# Reading a binder for UV DNA damage endonuclease, edit by edit

The target is UV DNA damage endonuclease from Bacillus velezensis.

Target sequence: MLFRFGFVANAMCLWDASPAKTLTYARYTKLSRSERKDALLSVTKANLTNTLRTIHYVVGHGIPLYRFSSSIVPLATHPDVLWDFVTPFRQEFCEIGGLVRKYDLRTSFHPNQFTLFTSPKQEITANAVKDMAYHYDMLDAMGIANRSVINIHVGGAYGDKQSALGRFRVNLKELPDVIKQRMTLENDDKTYTSEETLSVCEQEGIPFVFDYHHFYANPTDDADLDDILPRMIKTWQRIGLKPKVHLSSPKSESAIRSHADYVDANFILPVLERFRQWDTDIDFMIEAKEKDRALLRLVEELSAIRGVKRLAGGVLKWKA

Starting binder design: DDDDDILRRLEAIAESDDDDDDSKLLAQAYELYLGYPSFSRLSSSQKVQWLKEDFPELWEDFQ

Here is the predicted structure of the unmutated complex.
Amino acid sequence: MLFRFGFVANAMCLWDASPAKTLTYARYTKLSRSERKDALLSVTKANLTNTLRTIHYVVGHGIPLYRFSSSIVPLATHPDVLWDFVTPFRQEFCEIGGLVRKYDLRTSFHPNQFTLFTSPKQEITANAVKDMAYHYDMLDAMGIANRSVINIHVGGAYGDKQSALGRFRVNLKELPDVIKQRMTLENDDKTYTSEETLSVCEQEGIPFVFDYHHFYANPTDDADLDDILPRMIKTWQRIGLKPKVHLSSPKSESAIRSHADYVDANFILPVLERFRQWDTDIDFMIEAKEKDRALLRLVEELSAIRGVKRLAGGVLKWKA
Amino acid sequence: DDDDDILRRLEAIAESDDDDDDSKLLAQAYELYLGYPSFSRLSSSQKVQWLKEDFPELWEDFQ
């Protein structure tokens, strides 16, 4: 079976290539009206340029997965700004998408925790829809919406998980179908367990992104990988993409929820060995703080295991 | 008071390029919520309470 690996947003090996340069609302409001548009355009252009540099890097290293920065377009959903970021950058978006299609990269977005479909407040759920639309509009401008996903968490519990899950299901109906079809859902490290999240995914027909580190940090008495992982795999069948798992390691015993700089191969082996035993192809996103460096190091370390061959910078073949 | 200081701290983080991920996320949420009339009209204590309700995990780490 094949294991493929990706990383998030910023390539640590590239000099000055952050795709997530910021223009905060506080700084925006201090600019004159004439300077505001120029600042929005300048920051967005820099982030798209660095996204393109990073895409060339992942192609050159044979890394088949990449998660775009949600911060490419500053203030895209801020109600006092609301600007057209597609028209000025259609060429840049098309160029990025062209490379994604040409090299068959698997790409995604993961909006920040601001997509709160569990909120009892209408303004916040309306913002969740706008935030999903922002991410979808970038994928659409790139011409890759039919091959990419937008990953979120369930959200807050607001003192009652069952009521919050009920609101989640209702509020998802506010998403346009074309956007909802690209949504995936991930277990978090605190509020909703892997079991609770997986159950929602099964009920709503949403692919489940399993985060093993979150599973470890947010256990239940009855947690069982041999139950969760086969069910997770099934949630991906309708979308035509390989099942996706997020990998990181605890920073320390005292900071279990924090991500380490690198991935501890021994920490993740229980998950990898199950997929090996089942002869299942899986895509992995590396969420370590050293990003591409952590990815390349982990793939190198795993390639030393008997029966593992490195096929590319981010691709392993492991004999069952 | 303490709530005014908390919001002032989030404003400072929003103007900075160099802070931890959880503090940056809270500052981003605060700036976004200031765009909603129902939030922006609130007192400092009401704003802090709303942020705590929406982001309890980020708030725990921010403190």

Every structure and every binding outcome below is computed, not measured, so treat them as model predictions rather than laboratory results.

## Helix 4 and helix 1

Round 1 edits helix 4 of the binder, and the incumbent is the starting design. Is the D54→N variant a stronger binder?

Result: Yes, stronger, and by a large margin in the prediction; it becomes the incumbent. D54 lies against the target's L116 and hydrogen-bonds to its Y158. N54 rests on the target's K121 and I124 instead, while its backbone bonds to Y158. Asparagine is neutral, so the gain may come from removing a charge that has no salt bridge here. Helix 1 also resettles: binder E15 gives up a salt bridge with target K30 and gains hydrogen bonds to T22 and T24.

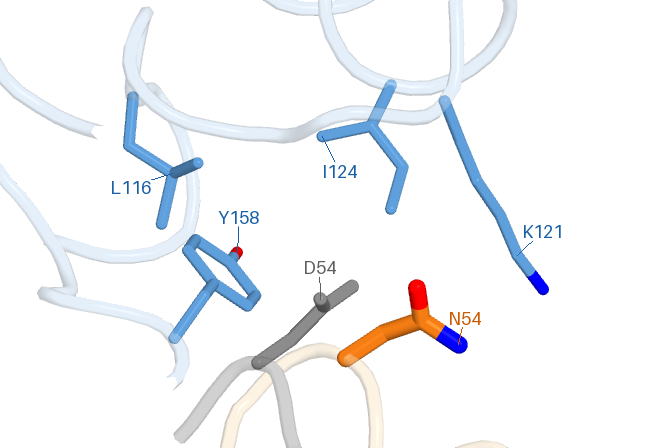
D54→N with target residues L116, K121, I124 and Y158; the old side chain is gray, the new one orange and the target's residues blue. In every panel, a dashed line is a polar contact in that particular model; the text goes by what most predictions agree on, which may be fewer bonds.

Round 2 moves to helix 1. Does E15→W make this binder stickier to the target?

Result: No, less sticky, the model predicts, so the incumbent stays. E15 touches the target's T24 and R27, forms a salt bridge with R27, hydrogen-bonds to T24 and reaches T22 through its backbone. W15 still covers T24 and R27 but makes none of those polar links. A likely reason is that tryptophan, large and uncharged, cannot replace glutamate's polar contacts.

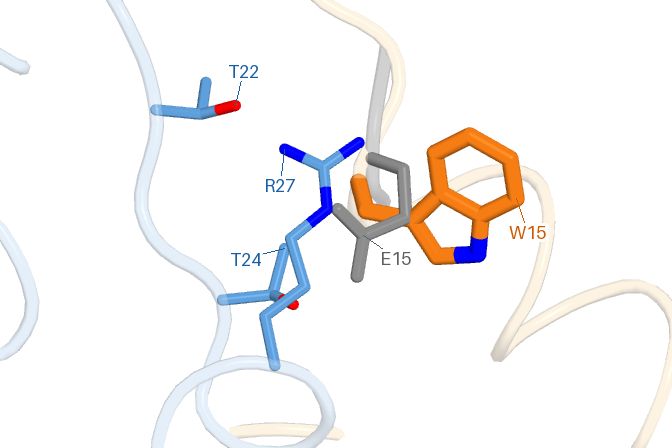
E15→W with target residues T22, T24 and R27.

## The Y36 loop and the start of helix 2

Round 3 edits the loop after helix 2. Does Y36→N weaken binding?

Result: No, predicted binding looks unaffected, and the incumbent is kept. Y36 lies against the target's P79, E123 and N127, with hydrogen bonds to N127 and K130. The smaller N36 keeps only a hydrogen bond, to E123, and binder Y33 loses its contact with I124. So many lost contacts would suggest a poorer prediction; the contacts don't explain the tie.

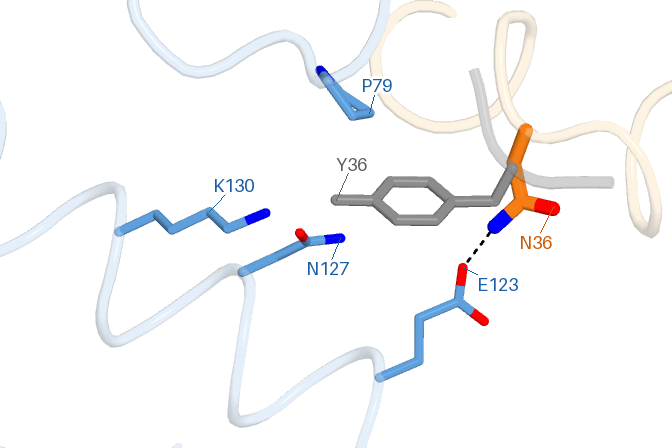
Y36→N with target residues P79, E123, N127 and K130.

Round 4 turns to helix 2. Is the L25→S variant worth pursuing for binding?

Result: Yes, it is predicted to bind better, and it takes over as the incumbent. L25 rests on the target's N112 and Q113; S25 only grazes Q113 and F114. Fewer contacts, yet a better prediction: perhaps a small polar side chain suits polar N112 and Q113 better than a greasy one does. The gain comes even though binder residues E31, Y33 and Y36 each lose a contact elsewhere.

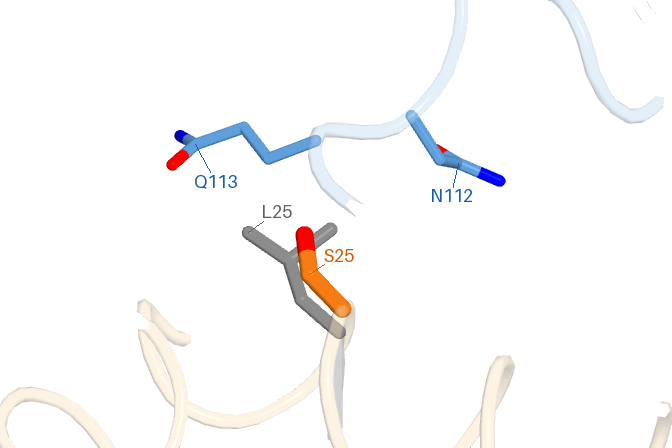
L25→S with target residues N112 and Q113.

## The acidic loop

Round 5 combines an edit in the loop after helix 1 with one in helix 2 and one in helix 4. Assuming the D19→E/S23→G/Q49→E variant were built, would it beat the incumbent at binding the target?

Result: Most likely, yes, according to the prediction, and all three edits are carried forward. D19 only brushes the target's A20, whereas E19 settles against A20 and hydrogen-bonds to S69 and S71. Glutamate's extra length plausibly helps it reach those serines. Positions 23 and 49 have no steady target contact before or after. Nearby, binder D17 gains a hydrogen bond to S18 and E53 a salt bridge with K121. The edits arrive together, so the gain can't be assigned to any one of them.

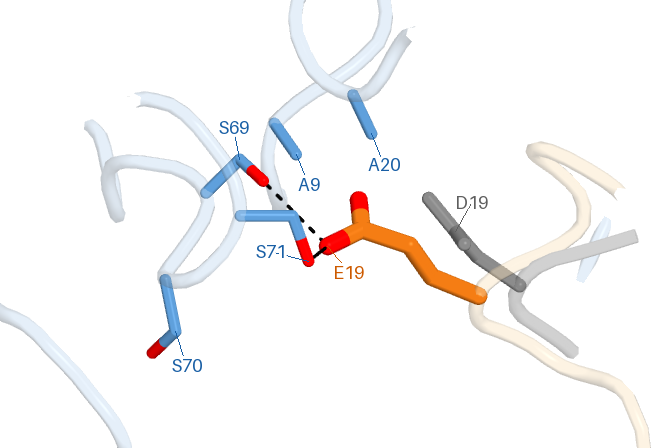
D19→E with target residues A9, A20, S69, S70 and S71.

## Helix 5 at position 58

Round 6 edits helix 5. Would one anticipate the L58→M variant to bind the target less well than the incumbent?

Result: No, comparable binding is anticipated, and the incumbent stays. Both side chains lie against the target's Q113 and F114. Leucine and methionine are both hydrophobic and similar in size, which probably explains the tie. Small exchanges occur around them: binder E57, for instance, gains a hydrogen bond to T191 but loses those to A157 and K190.

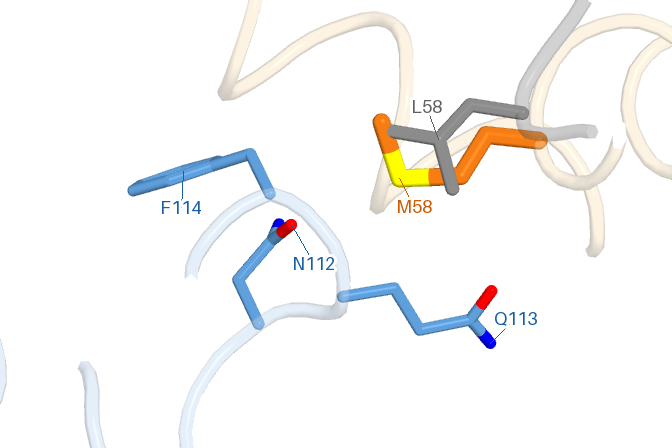
L58→M with target residues N112, Q113 and F114.

Round 7 puts a charge at the same position. Is the L58→E variant a stronger binder?

Result: No, it is predicted to bind about as well, so nothing is carried forward. E58 keeps its contact with the target's Q113 but leaves F114. Q113 is polar, so it may accept a charged neighbor as readily as a greasy one. Binder S25 also gains a hydrogen bond to the backbone of F114.

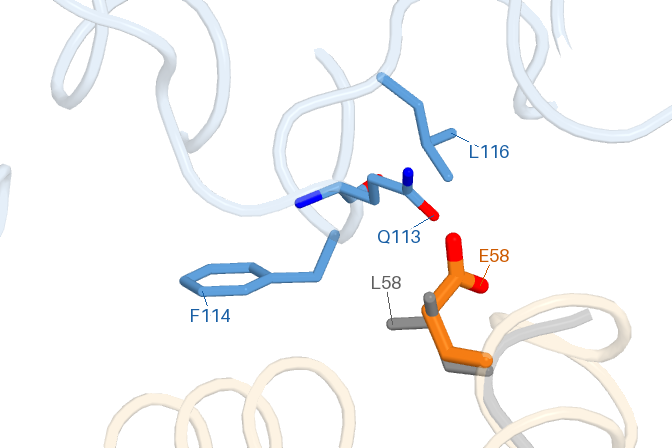
L58→E with target residues Q113, F114 and L116.

## The D17 loop and the middle of helix 2

Round 8 returns to the loop after helix 1. Does D17→I make this binder stickier to the target?

Result: No, about equally sticky by the model's estimate, and the incumbent holds. D17 hydrogen-bonds to the target's S18. I17 can't, and only skims S18, A20, K21 and T22. The single hydrogen bond probably contributes little.

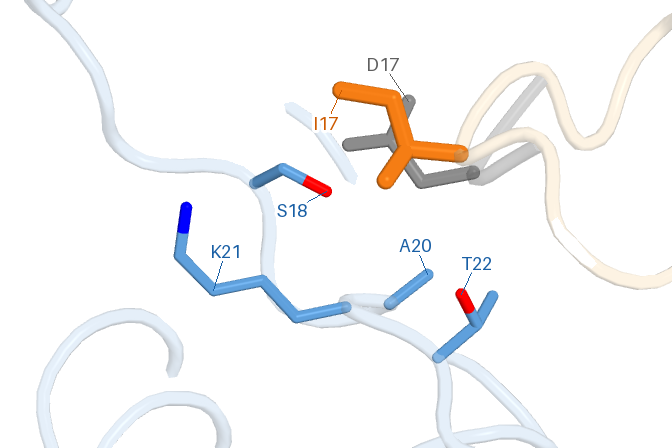
D17→I with target residues S18, A20, K21 and T22.

Round 9 edits helix 2. Does E31→Y weaken binding?

Result: Yes, it does, in the prediction, and the incumbent stays. E31 touches the target's T24, its side chain hydrogen-bonds to the backbone of Y25, and its own backbone bonds to H78. Y31 loses both hydrogen bonds and lies against T24 and A26. A bulky aromatic ring may simply be too large for this spot. Contacts made by binder residues E19, L32 and E57 are also lost.

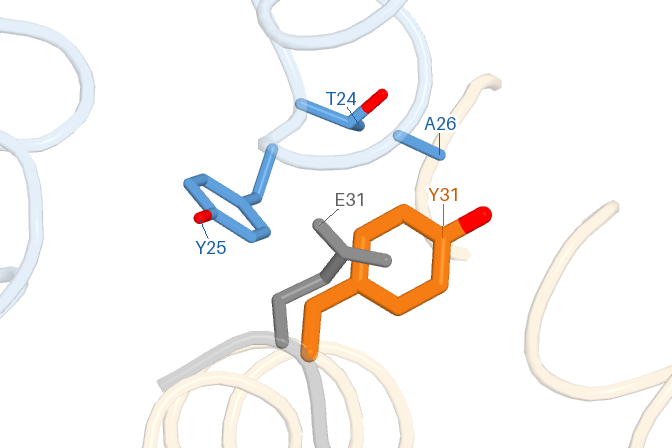
E31→Y with target residues T24, Y25 and A26.

Round 10 stays in helix 2. Is the A29→Q variant worth pursuing for binding?

Result: No, it is predicted to bind far worse, and the incumbent is retained. Both A29 and Q29 touch the target's F114, but the whole binder shifts in the model. Binder E15 then loses its backbone bond to T22 and its contacts with T24 and R27. Glutamine's extra size beside F114 may be what disturbs the fit.

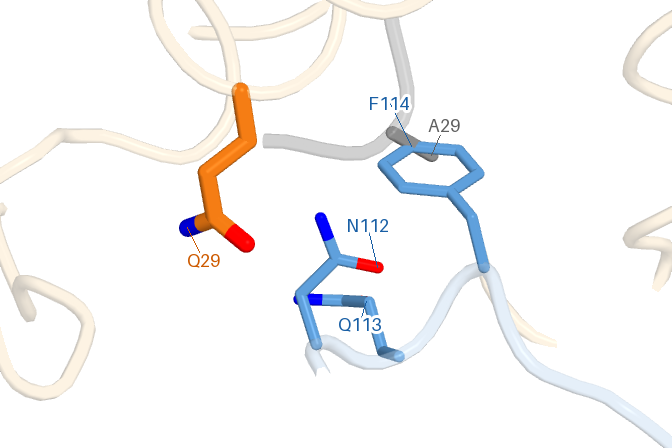
A29→Q with target residues N112, Q113 and F114, the old binder laid onto the new pose.

## Helix 1 and helix 2 together

Round 11 makes two edits in helix 1 and one in helix 2. Assuming the A14→Y/E15→K/Y33→M variant were built, would it beat the incumbent at binding the target?

Result: Probably not; the prediction is that it would fall short, so the incumbent remains. Y14 gains contact with the target's T22 and T24, which A14 only grazes. K15 keeps T24 but loses R27 and the backbone bond to T22. M33 has only a glancing touch on E123 and N127, where Y33 rests firmly and hydrogen-bonds to N127. Lysine's positive charge near R27 is a plausible handicap, but the edits can't be separated.

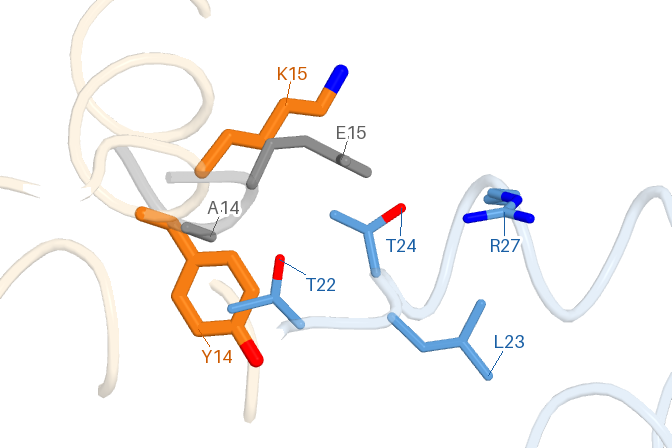
E15→K and A14→Y with target residues T22, L23, T24 and R27.

Round 12 tests the other acid at position 15. Would one anticipate the E15→D variant to bind the target less well than the incumbent?

Result: Yes, the model predicts much weaker binding, and the incumbent stays. D15 still touches the target's T24 and R27, adds a salt bridge with R27 and reaches T22 with its side chain rather than its backbone. Yet the pose shifts, and binder E19 trades A20, S69 and S71 for a salt bridge with K291. Since the charge is the same, aspartate's shorter length is the likely culprit.

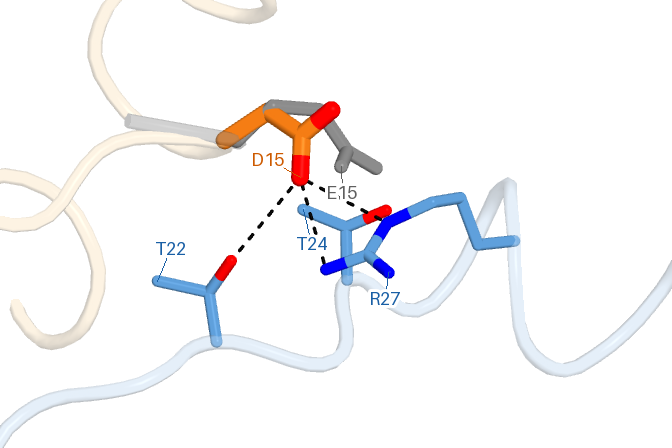
E15→D with target residues T22, T24 and R27.

Round 13 edits helix 2 and the loop after it. Is the E31→S/L32→I/Y36→Q variant a stronger binder?

Result: No, it is predicted to bind about as well, and the incumbent is unchanged. S31 only grazes the target's T24, Y25 and H78. I32 keeps F114, drops N127 and gains a backbone bond to H78. Q36 holds on to P79 but loses E123 and N127. Leucine and isoleucine are similarly greasy, so that swap may be mild, though gains and losses among the three could be canceling out.

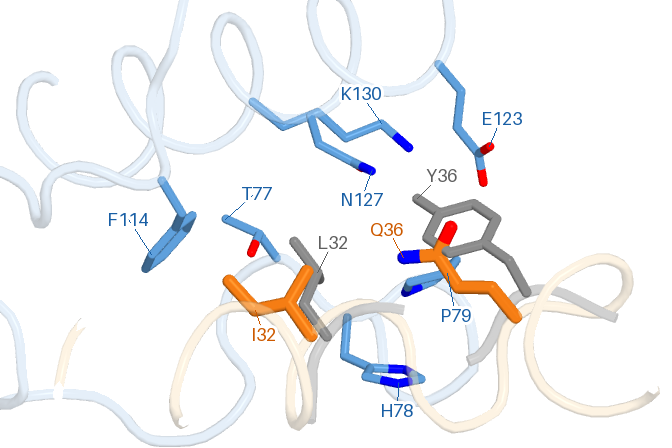
L32→I and Y36→Q with target residues T77, H78, P79, F114, E123, N127 and K130.

## Helix 5 and the acids facing lysine

Round 14 revisits helix 5. Does L58→F make this binder stickier to the target?

Result: No, less sticky, the model predicts, and the incumbent stays. F58 keeps the target's Q113 but loses F114. E58 loses F114 too without a predicted penalty, so that contact alone can't be the reason; phenylalanine's bulky, rigid ring may fit poorly here.

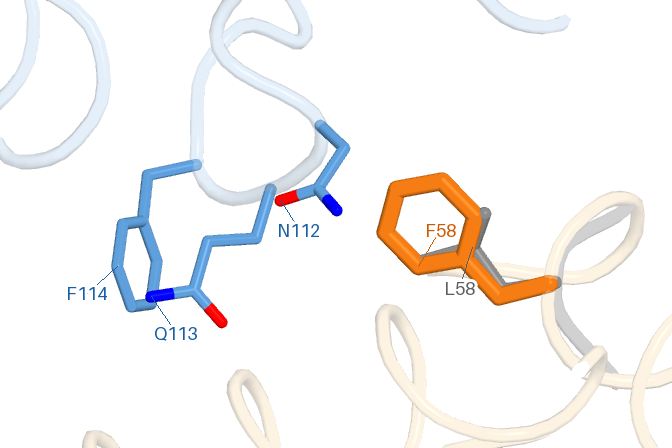
L58→F with target residues N112, Q113 and F114.

Round 15 pairs two helix 1 edits with one in the loop that follows. Does A14→G/E15→L/E19→R weaken binding?

Result: Yes, it does, and the predicted loss is large; the incumbent remains. The pose shifts, and none of the three new residues keeps a steady target contact. Gone are E15's links to the target's T22, T24 and R27, and E19's to A20, S69 and S71. Replacing two acids with a greasy and a positive side chain probably removes useful polar contacts, but no single edit can be blamed.

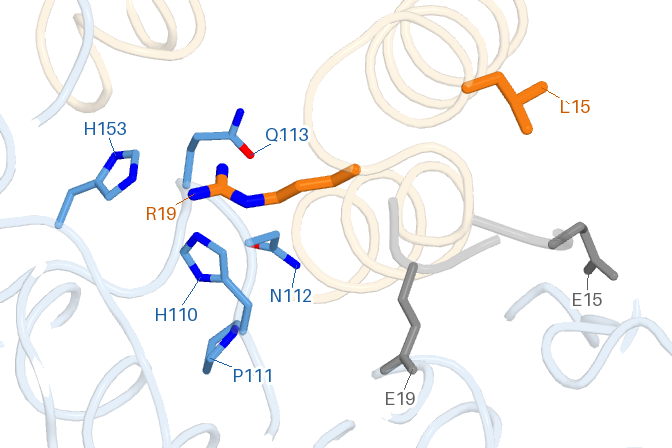
E19→R and E15→L with target residues H110, P111, N112, Q113 and H153, the old binder laid onto the new pose.

Round 16 edits helix 5. Is the D61→N variant worth pursuing for binding?

Result: Not for binding; it's unchanged in the prediction, and the incumbent stays. D61 forms a salt bridge with the target's K190, which neutral N61 cannot. Binder E57 loses its contacts with K190 as well. These links to K190 probably add little.

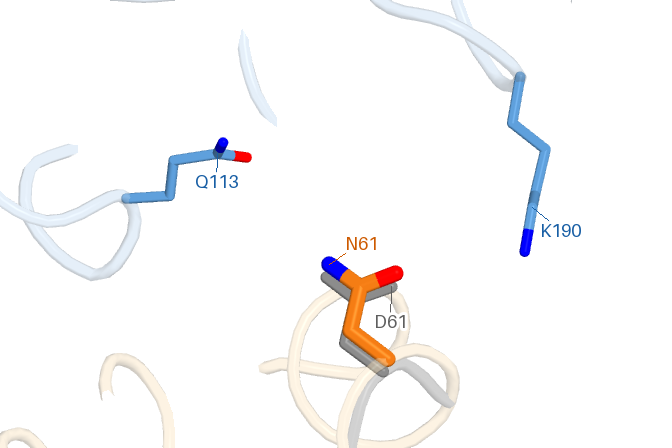
D61→N with target residues Q113 and K190.

Round 17 goes back to helix 4. Assuming the E53→D variant were built, would it beat the incumbent at binding the target?

Result: Probably not; they'd be even, by prediction, and the incumbent is kept. E53 forms a salt bridge with the target's K121. D53 loses it and only brushes Y158, perhaps because the shorter acid cannot reach the lysine.

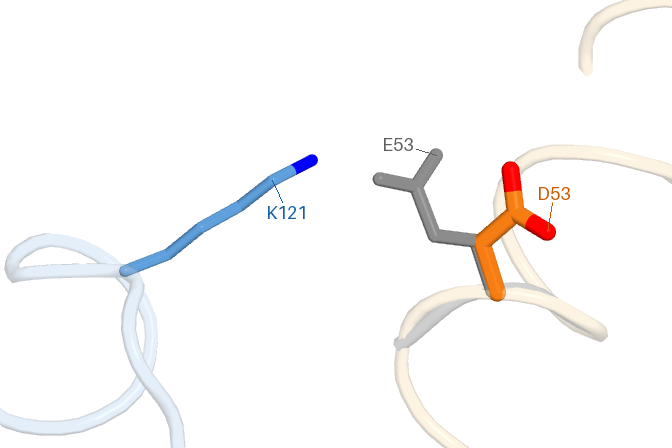
E53→D with target residue K121.

The best design overall is therefore the one from round 5, carrying D54→N, L25→S and D19→E/S23→G/Q49→E. It is predicted to bind far better than the start, though whether it truly binds is unknown.

Final design: DDDDDILRRLEAIAESDDEDDDGKSLAQAYELYLGYPSFSRLSSSQKVEWLKENFPELWEDFQ

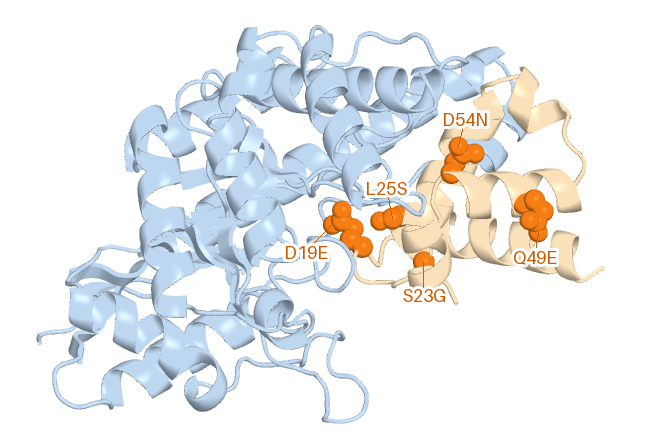
The whole final complex, with the target pale blue, the binder pale orange and the side chains that differ from the start shown as orange spheres.

## What this target wants from a binder

The predictions favor glutamate at position 15, beside the target's T22, T24 and R27. Tryptophan and aspartate each do worse there alone, and lysine and leucine appear only in combinations that are also predicted to do worse. Negative charge is not enough, since aspartate has it too; length seems to matter.

Helix 2 needs small side chains in places: serine at 25, near N112 and Q113, and alanine at 29, against F114. At 31, tyrosine is best avoided, while serine is tolerated within a combination. At 54, neutral asparagine is favored over aspartate. At 19, glutamate looks helpful beside A20, S69 and S71, but it was only ever changed alongside other edits.

Position 58 accepts leucine, methionine or glutamate against Q113, but not phenylalanine. Positions 17, 53 and 61 tolerate the single swaps tried, as does 36 with asparagine, so their hydrogen bonds and salt bridges look dispensable one at a time. The broader caution is to avoid added bulk at 15, 29, 31 and 58, and not to judge an edit by its number of contacts alone.